# Fitting a minibinder to a DUF3168 protein

The surface in question is a face of β-sheet, bordered by loops, on a DUF3168 domain-containing protein from Oxalobacteraceae. It offers a mixture of hydrophobic and polar side chains to an 83-residue minibinder. Nothing here is measured: every structure and every effect on binding is computed.

Target sequence: MSDVKVIRYLLANNAPLTAVVAASKIMAGLVPEGTELPAIAINHISGWWYGEISEQSKTCRARVQITVMASSYPEQKQIMRLVRAAVPRTRGSIAGVTVDSILREPDGPDFRDDELGIFMQTQDFFVTFSE

Starting binder: DERERKRQGMIYLYQIWRTLQYQGIDFSADTYRFKADGDDIEIEKVKDKNGNPSVRMFKNGKLVYEDAEKVYRFLQRLLERRR

A model of the two together, with the target as the first chain:
Amino acid sequence: MSDVKVIRYLLANNAPLTAVVAASKIMAGLVPEGTELPAIAINHISGWWYGEISEQSKTCRARVQITVMASSYPEQKQIMRLVRAAVPRTRGSIAGVTVDSILREPDGPDFRDDELGIFMQTQDFFVTFSE
Amino acid sequence: DERERKRQGMIYLYQIWRTLQYQGIDFSADTYRFKADGDDIEIEKVKDKNGNPSVRMFKNGKLVYEDAEKVYRFLQRLLERRR
């Protein structure tokens, strides 16, 4: 999906973020079994299509969810801060996609399991793009 | 190892939870019910044979998935079609 591709491109090409989370661990879809933390998953949540019927292009507004997964609370928060910095409010051609806007949504709730050493949180963005 | 498999199970459950929450489904329940393409879908929190967190899915009362990854991929395909 173009929305996920845009977000993954921004994250995987952000040097401060990839210094903490390897680009190979910034994944569209599911995080494979056996992947060591930290890792980031990027998933399409919803989309709304609209546009001018008299033209060949359509505009989509899509909600994309970024899930940060880390082994400690401070690490999870550090990575989320870097994620937010890597996805600025922007427009233009990104990963070959014409992006009209990217807007950050409110933060998702924390999830933690101290016994398993899992600390997760989501950050959603609305990506408006044309295809 | 066993700890890593439990971690993976929790990762799938969290992603499923976040996905269902945006569809208005109450994640606090152990069972989630909704309609998709005319079918009655039921997703149930379970533990697998090794005691690891997982889910299973029923379609119209019939068990169709006992694999959290398959349940999550079903949800992703469903969301991609709802535009």

Each step mutates the running best and is compared with it. Mutations always refer to the binder.

## The first helix and the binder's tail

Step 1. Arg73 lies in the second helix, and Leu79 and Glu80 in the tail. Their contacts are unknown because the starting design cannot be placed reliably on the target. Evaluate the effect of R73K/L79M/E80N on predicted affinity.

Result: No discernible effect is predicted. The variant cannot be placed either, so the starting design remains the running best.

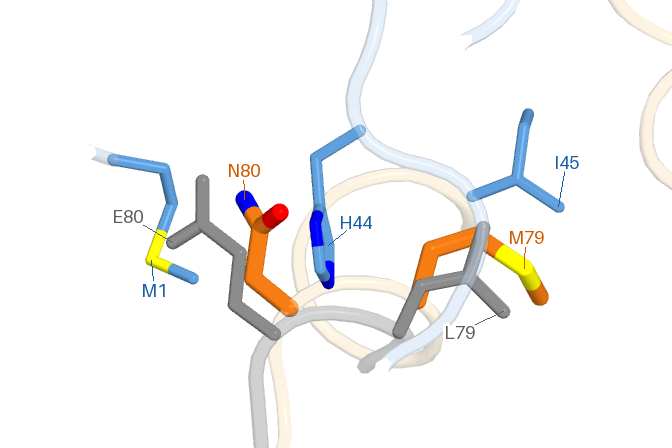
L79M and E80N near target Met1, His44 and Ile45, with old side chains gray, new ones orange and target residues blue. In every panel, a dashed line is a polar contact in that particular model; the text goes by what most predictions agree on, which may be fewer bonds.

Step 2. Arg5 and Arg7 sit early in the first helix and, like Glu80, have no established partners. Does the R5K/R7E/E80D variant lose predicted affinity?

Result: Yes, predicted affinity is lost. One charge is reversed, but without a dependable pose the contacts offer no explanation.

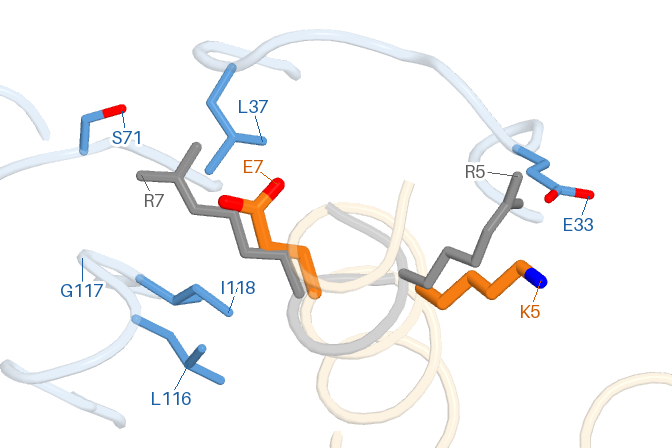
R7E and R5K near target Glu33, Leu37, Leu116 and Ile118.

Step 3. Gln15 is in the first helix, while Ala29 and Leu79 are in loops, all without known contacts. Which direction does predicted binding move with Q15M/A29K/L79F?

Result: Upward, and this variant becomes the running best, now with a credible pose. Met15 brushes target Gly29, Ala41 and Asn43, Phe79 grazes target Ile45, and Lys29 finds no lasting partner. Added hydrophobic surface may help seat the binder, though the credit cannot be divided.

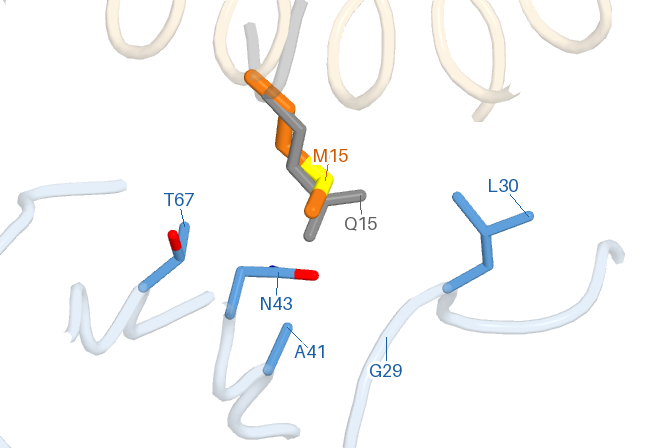
Q15M near target Gly29, Leu30, Ala41, Asn43 and Thr67.

## The first helix across the sheet and loops

Step 4. Binder Arg7 rests on target Leu37 and Leu116, and binder Arg82 just reaches target Gly47. Tyr14, in the first helix, lies against target Thr67, Phe111, Met120 and Thr122, and hydrogen-bonds to the backbone of Pro109 and Thr122. Evaluate the effect of R7W/Y14I/R82E on computed affinity.

Result: Computed affinity decreases sharply, and the pose becomes unreliable. Isoleucine has neither tyrosine's ring nor its hydroxyl, which makes Y14I a plausible cause, but it is not tested alone.

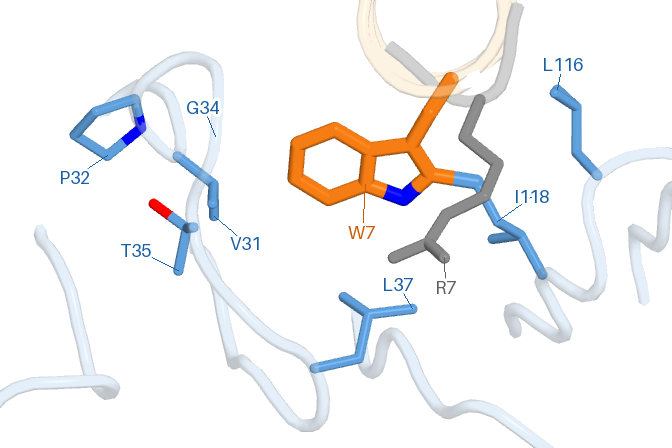
R7W near target Val31, Thr35, Leu37, Leu116 and Ile118.

Step 5. Binder Arg7 lies across target Leu37 and Leu116. Does the R7K variant lose predicted affinity?

Result: No, predicted affinity is preserved, and Arg7 stays in the running best. Lys7 touches only target Leu116. Another long, positive side chain apparently serves about as well.

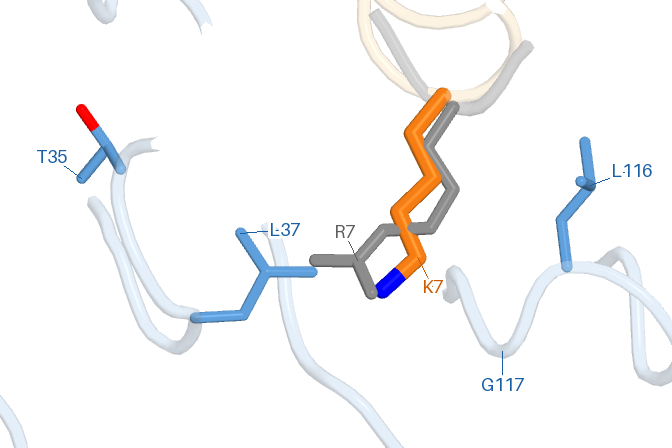
R7K near target Thr35, Leu37, Leu116 and Gly117.

Step 6. Met10, in the first helix, contacts target Phe111. Which direction does modelled binding move with M10L?

Result: Upward in the model, and Leu10 is carried forward. It keeps target Phe111 and adds Asp113 and Leu116. The branched side chain probably fills this largely hydrophobic corner better than the slender, flexible methionine.

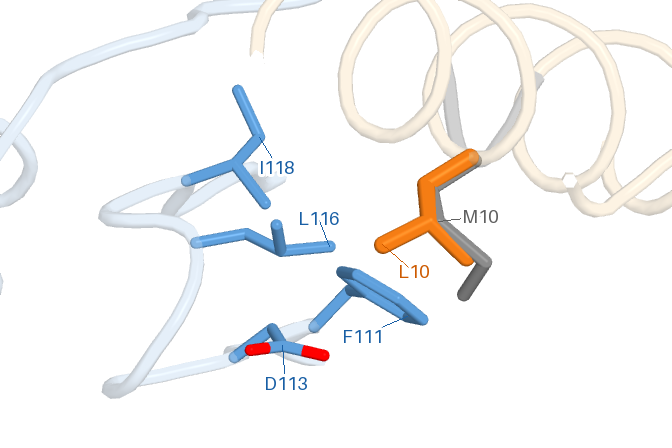
M10L near target Phe111, Asp113, Leu116 and Ile118.

Step 7. Trp17, further along that helix, leans on target Pro109. Evaluate the effect of W17E on predicted affinity.

Result: No discernible effect is predicted, and Trp17 is retained. Glu17 makes no consistent contact, so the packing against proline seems to contribute little.

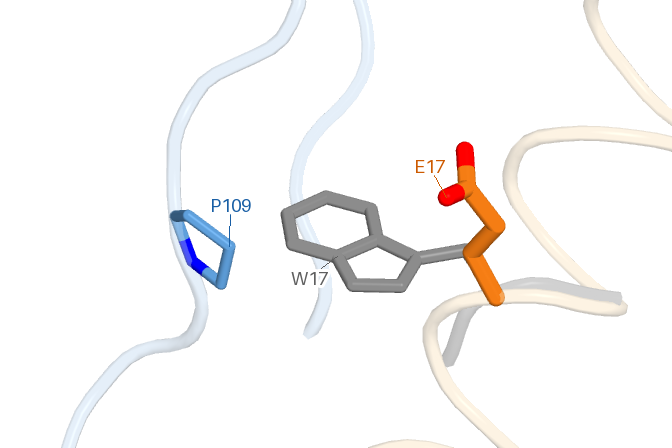
W17E beside target Pro109.

Step 8. Binder Tyr14 occupies its site among target Thr67, Phe111, Met120 and Thr122, with its two backbone hydrogen bonds. Gln76, in the second helix, hydrogen-bonds to target Asn43, and the terminal Arg83 touches target Gly47. Does the Y14V/Q76H/R83P variant lose predicted affinity?

Result: Yes, predicted affinity is lost, along with any trustworthy pose. Valine is probably too small to replace the tyrosine, although either other mutation could contribute.

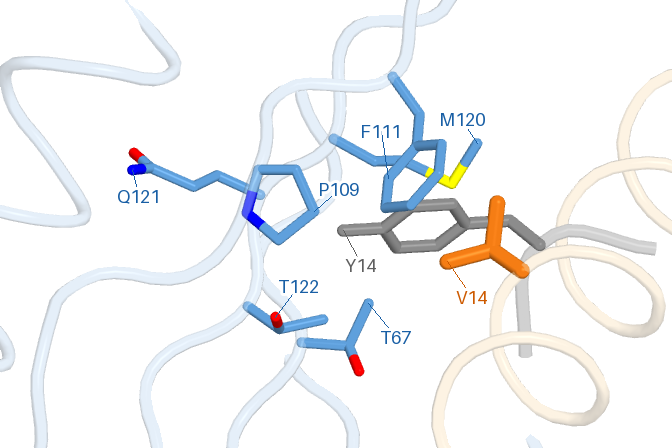
Y14V near target Thr67, Pro109, Phe111, Met120 and Thr122.

Step 9. In the first helix, Arg7 contacts target Leu37, Leu116 and Ile118 and bonds to the Leu116 backbone. Binder Gln8 bonds to the backbone of target Val31 and touches Glu33, while binder Arg18 touches target Pro109 and bonds to Thr122. Which direction does predicted binding move with R7D/Q8F/R18H?

Result: Steeply downward in the prediction, and the variant cannot be placed with confidence. Three hydrogen bonds are put at risk together, and a short, charged aspartate is likely a poor match for the target's leucines.

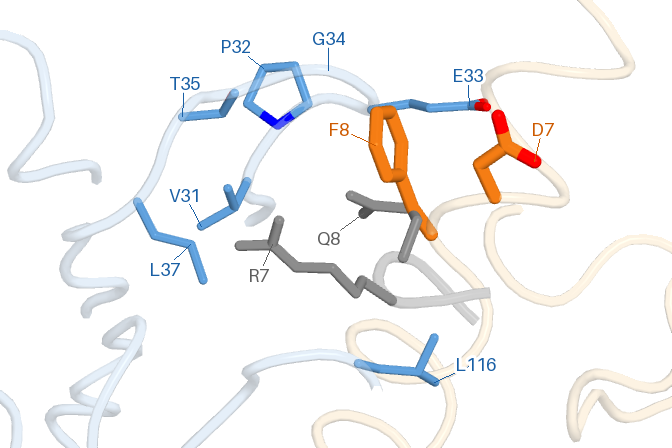
R7D and Q8F, with the variant laid onto the earlier design's pose, near target Val31, Glu33, Leu37 and Leu116.

## The second helix and the ends of the first

Step 10. Arg3, at the start of the first helix, touches target Leu116 and bonds to the backbone of Glu115 and Leu116. Tyr72, in the second helix, covers target Leu30 and bonds to Asn43. Binder Glu80 skims target Met1 and His44. Evaluate the effect of R3E/Y72R/E80N on computed affinity.

Result: Computed affinity decreases greatly, and no convincing pose remains. Glu3 could be repelled by target Glu115, and Arg72 puts a charge where a ring covered leucine, but these effects cannot be separated.

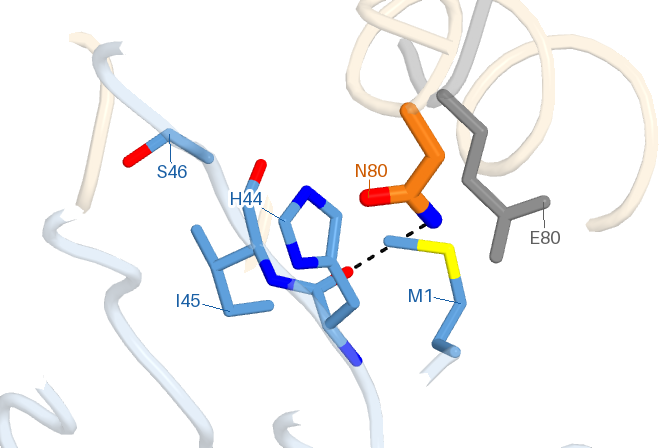
E80N near target Met1, His44, Ile45 and Ser46.

Step 11. Tyr22, at the far end of the first helix, rests on target Ile45 and Arg63. Binder Arg73 contacts target Leu30, and binder Arg83 contacts target Gly47. Does the Y22H/R73Q/R83Q variant lose predicted affinity?

Result: No, it gains predicted affinity and becomes the running best. His22 keeps both contacts and adds a hydrogen bond to target Asp124. Gln73 still touches target Leu30, Gln83 has no steady partner, and binder Tyr12 gains a bond to the backbone of target Val31. The new bonds may help, but no mutation is isolated.

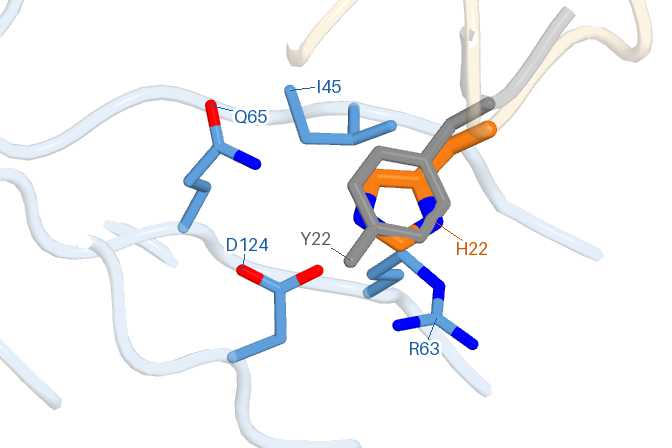
Y22H near target Ile45, Arg63, Gln65 and Asp124.

Step 12. Gln23, in the first helix, bonds to the backbone of target Ile45. Binder Gln76 bonds to target Asn43, and binder Arg82 lightly touches target Gly47. Which direction does modelled binding move with Q23N/Q76Y/R82I?

Result: Downward in the model. Asn23 keeps its bond and Ile82 settles on target Gly47, but Tyr76 merely lies against target Gly29 and Asn43. Binder Tyr12 also loses its new bond. The lost hydrogen bonds may outweigh the added packing.

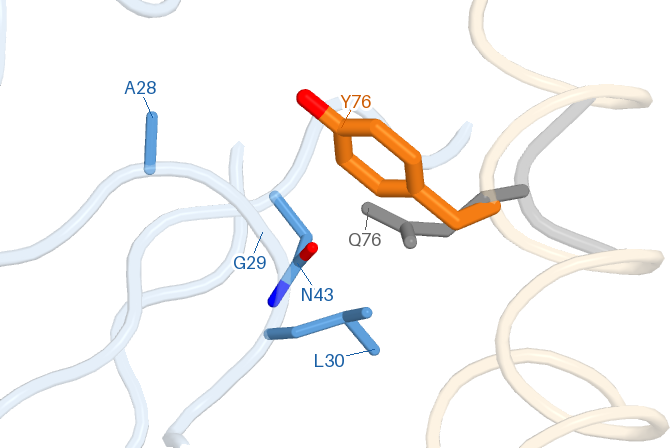
Q76Y near target Ala28, Gly29, Leu30 and Asn43.

Step 13. The running best still has binder Gln76 bonded to target Asn43. Evaluate the effect of Q76F alone on predicted affinity.

Result: Predicted affinity decreases. Phe76 lies on target Ala28 and Gly29, and binder Tyr72 shifts from target Asn43 to Gly29, bonding to its backbone. The amide pairing of glutamine with asparagine seems worth more than a ring here, consistent with steps 8 and 12.

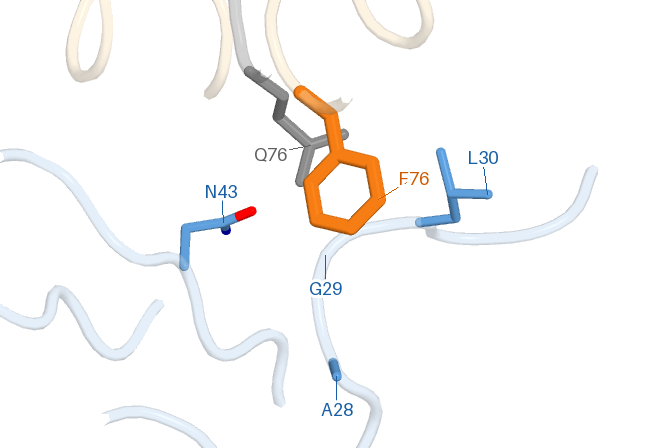
Q76F near target Ala28, Gly29, Leu30 and Asn43.

Step 14. Binder Arg3 bonds to the backbone of target Glu115 and Leu116. Glu69, in the second helix, grazes target Leu30, and binder Phe79 grazes target His44 and Ile45. Does the R3E/E69D/F79L variant lose predicted affinity?

Result: Yes, much predicted affinity is lost. Glu3 makes only glancing contact and Asp69 none that lasts, although Leu79 sits on target Ile45 and binder His22 gains a bond to target Gln65. As in step 10, an acid near target Glu115 is a suspect.

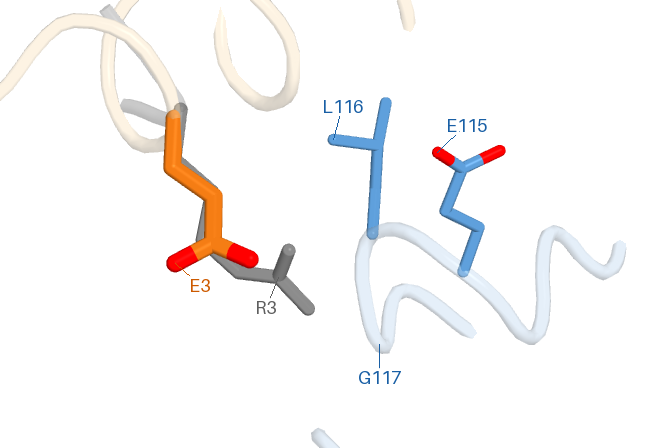
R3E near target Glu115, Leu116 and Gly117.

## The outer edges of the interface

Step 15. Binder Arg3 holds the target's Glu115–Leu116 backbone. Binder His22 touches target Ile45 and Arg63 and bonds to Asp124, while binder Gln73 touches target Leu30. Which direction does predicted binding move with R3G/H22S/Q73R?

Result: Strongly upward in the prediction, giving a new running best. Gly3 scarcely reaches target Leu116, Ser22 keeps only target Arg63, and Arg73 stays on target Leu30. Binder Phe79 gains target Ser46, and binder Glu4 meets target Gly34, close to the like-charged Glu33.

The bonds from positions 3 and 22 vanish, as does the one from binder Tyr12, so the local contacts do not explain the gain. Smaller side chains may let the whole binder settle differently. In this design, the tail pairs backbone to backbone with target Gly47 and Trp49.

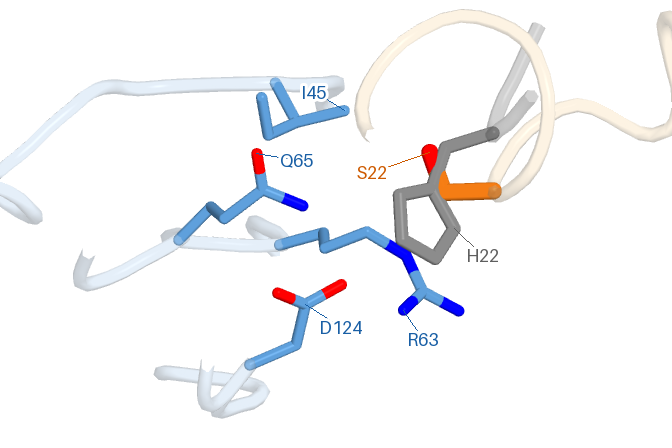
H22S near target Ile45, Arg63, Gln65 and Asp124.

Step 16. In the first helix, Arg7 now bonds to the backbone of target Thr35 and touches Leu37 and Ile118. Binder Met15 lightly contacts several target residues, including Ala41, Asn43 and Thr67, and binder Gln21 has no regular partner. Evaluate the effect of R7K/M15Q/Q21E on computed affinity.

Result: Computed affinity decreases sharply. Lys7 keeps only target Ile118, Gln15 still makes light contacts, Glu21 makes none, and binder Leu10 loses target Leu116. R7K is neutral in step 5, so burying a polar Gln15 may be the problem, though Arg7 could matter more in this pose.

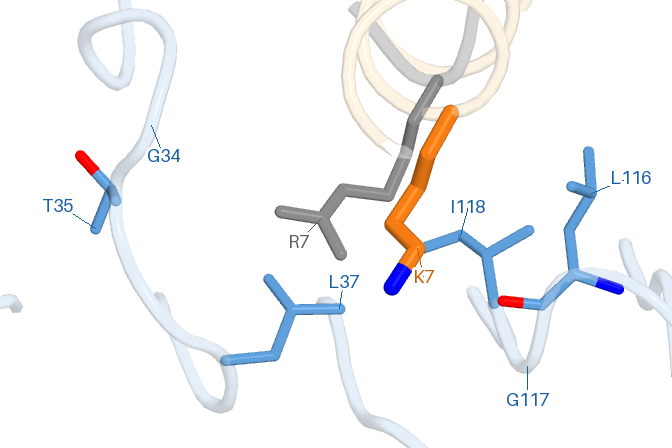
R7K near target Thr35, Leu37, Leu116 and Ile118.

Step 17. Binder Gly3 brushes target Leu116, binder Ser22 touches target Arg63, and binder Glu69 rests on target Leu30. Does the G3R/S22H/E69K variant lose predicted affinity?

Result: Yes, the predicted loss is large. Arg3 and His22 recover their earlier hydrogen bonds, and Lys69 still touches target Leu30. However, binder Phe79 loses target Ser46 and its backbone bond to Gly47. The larger side chains may favor a pose that weakens the tail's pairing, although E69K could share the blame.

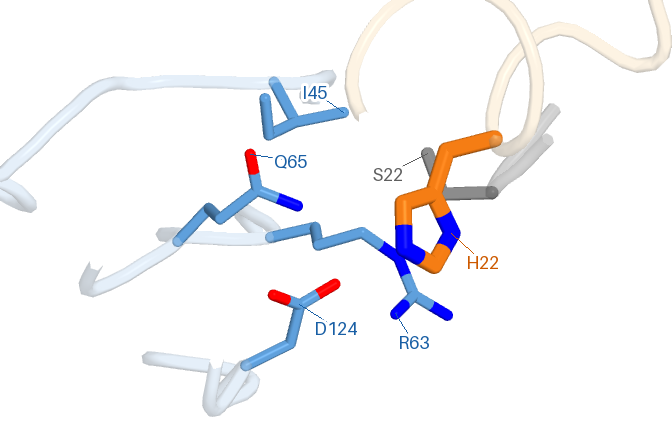
S22H near target Ile45, Arg63, Gln65 and Asp124.

Step 18. In the first helix, Glu4 sits by target Glu33 and Gly34, and Thr19 touches target Ile45. Binder Gln83 pairs through its backbone with target Trp49. Which direction does modelled binding move with E4S/T19W/Q83M?

Result: Far downward in the model. Ser4 makes only faint contact, Trp19 stays on target Ile45, and Met83 moves to target Met1 and His44. Binder Arg7, Ser22 and Tyr72 each lose a contact. Displacement of the tail, or crowding by tryptophan, probably outweighs any relief of repulsion at position 4.

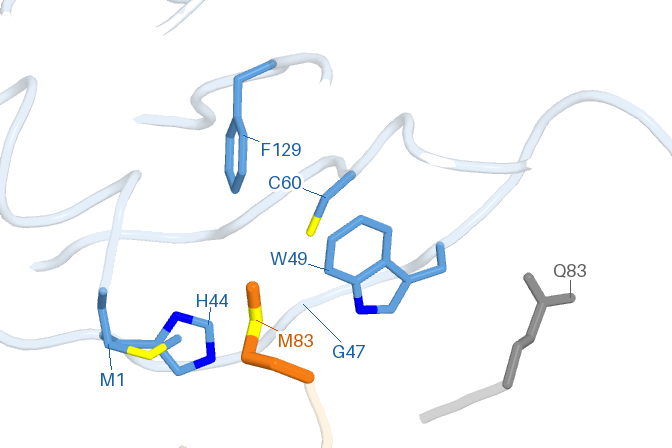
Q83M, with the old binder laid onto the new pose, near target Met1, His44, Gly47 and Trp49.

Step 19. Binder Tyr72 covers target Leu30 and Asn43. Binder Glu80 hydrogen-bonds to target His44, Trp49 and the Gly47 backbone, and binder Gln83 pairs with target Trp49. Evaluate the effect of Y72L/E80K/Q83E on predicted affinity.

Result: Predicted affinity decreases greatly. Leu72 keeps only target Leu30, Lys80 skims target Met1 and His44, and Glu83 just reaches target Gly47. Binder Ser22 gains bonds to target Gln65 and Asp124, but these do not compensate. Lysine cannot accept hydrogen bonds as glutamate does, which may help unseat the tail.

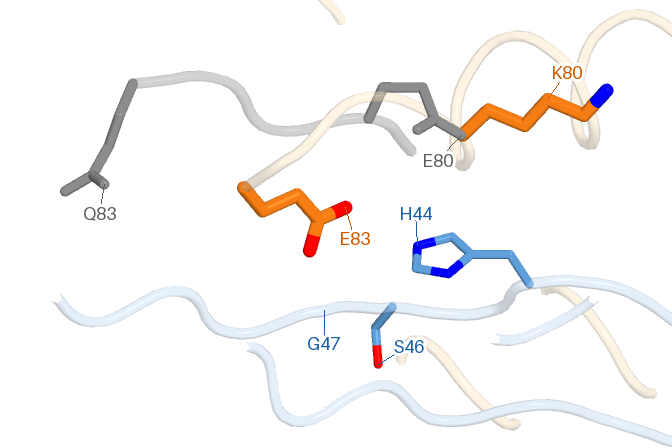
Q83E and E80K, with the old binder laid onto the new pose, near target His44, Ser46 and Gly47.

## The whole interface

The overall best is the design from step 15, which differs from the start by R3G/M10L/Q15M/Y22S/A29K/L79F/R83Q. It has a confidently modelled interface and is predicted to bind far better than the starting design.

Final binder: DEGERKRQGLIYLYMIWRTLQSQGIDFSKDTYRFKADGDDIEIEKVKDKNGNPSVRMFKNGKLVYEDAEKVYRFLQRLFERRQ

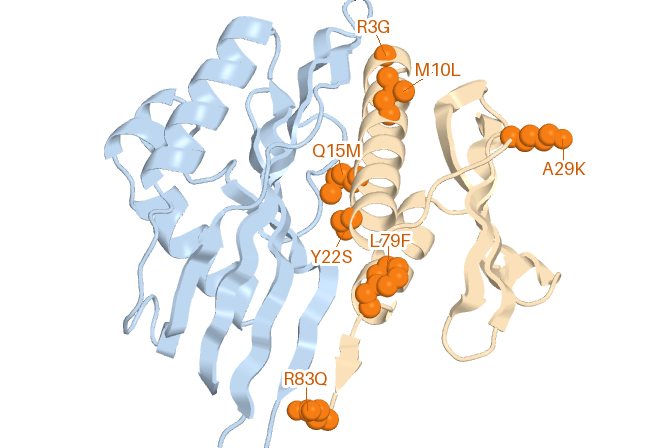
The final complex, with the target pale blue, the binder pale orange and side chains that differ from the start as orange spheres.

The predictions favor a helix that lays hydrophobic side chains across the target's sheet. Binder Leu10 sits against target Phe111 and Leu116, and binder Ile11 against target Met69, Ile118 and Met120. Binder Tyr14 supplies both a ring and hydrogen bonds near target Thr122. At the flanking loop, binder Arg7 and Gln8 bond to the target backbone, and binder Arg5 forms a salt bridge with target Glu33.

In the second helix, the predictions favor Tyr72 over target Leu30 and a glutamine at position 76 to bond with target Asn43. The tail does best paired along target Gly47 to Trp49, with binder Glu80 as a hydrogen-bond acceptor. Single mutations support Leu10 and Gln76, and suggest that position 17 is forgiving. Small residues at binder positions 3 and 22, and methionine at 15, are favored only as parts of combined changes.

The predictions argue against an aromatic ring at binder position 76. Less directly, they disfavor acids at 3 or 7, small aliphatic replacements for Tyr14, and extra contacts gained at the expense of the tail's strand pairing.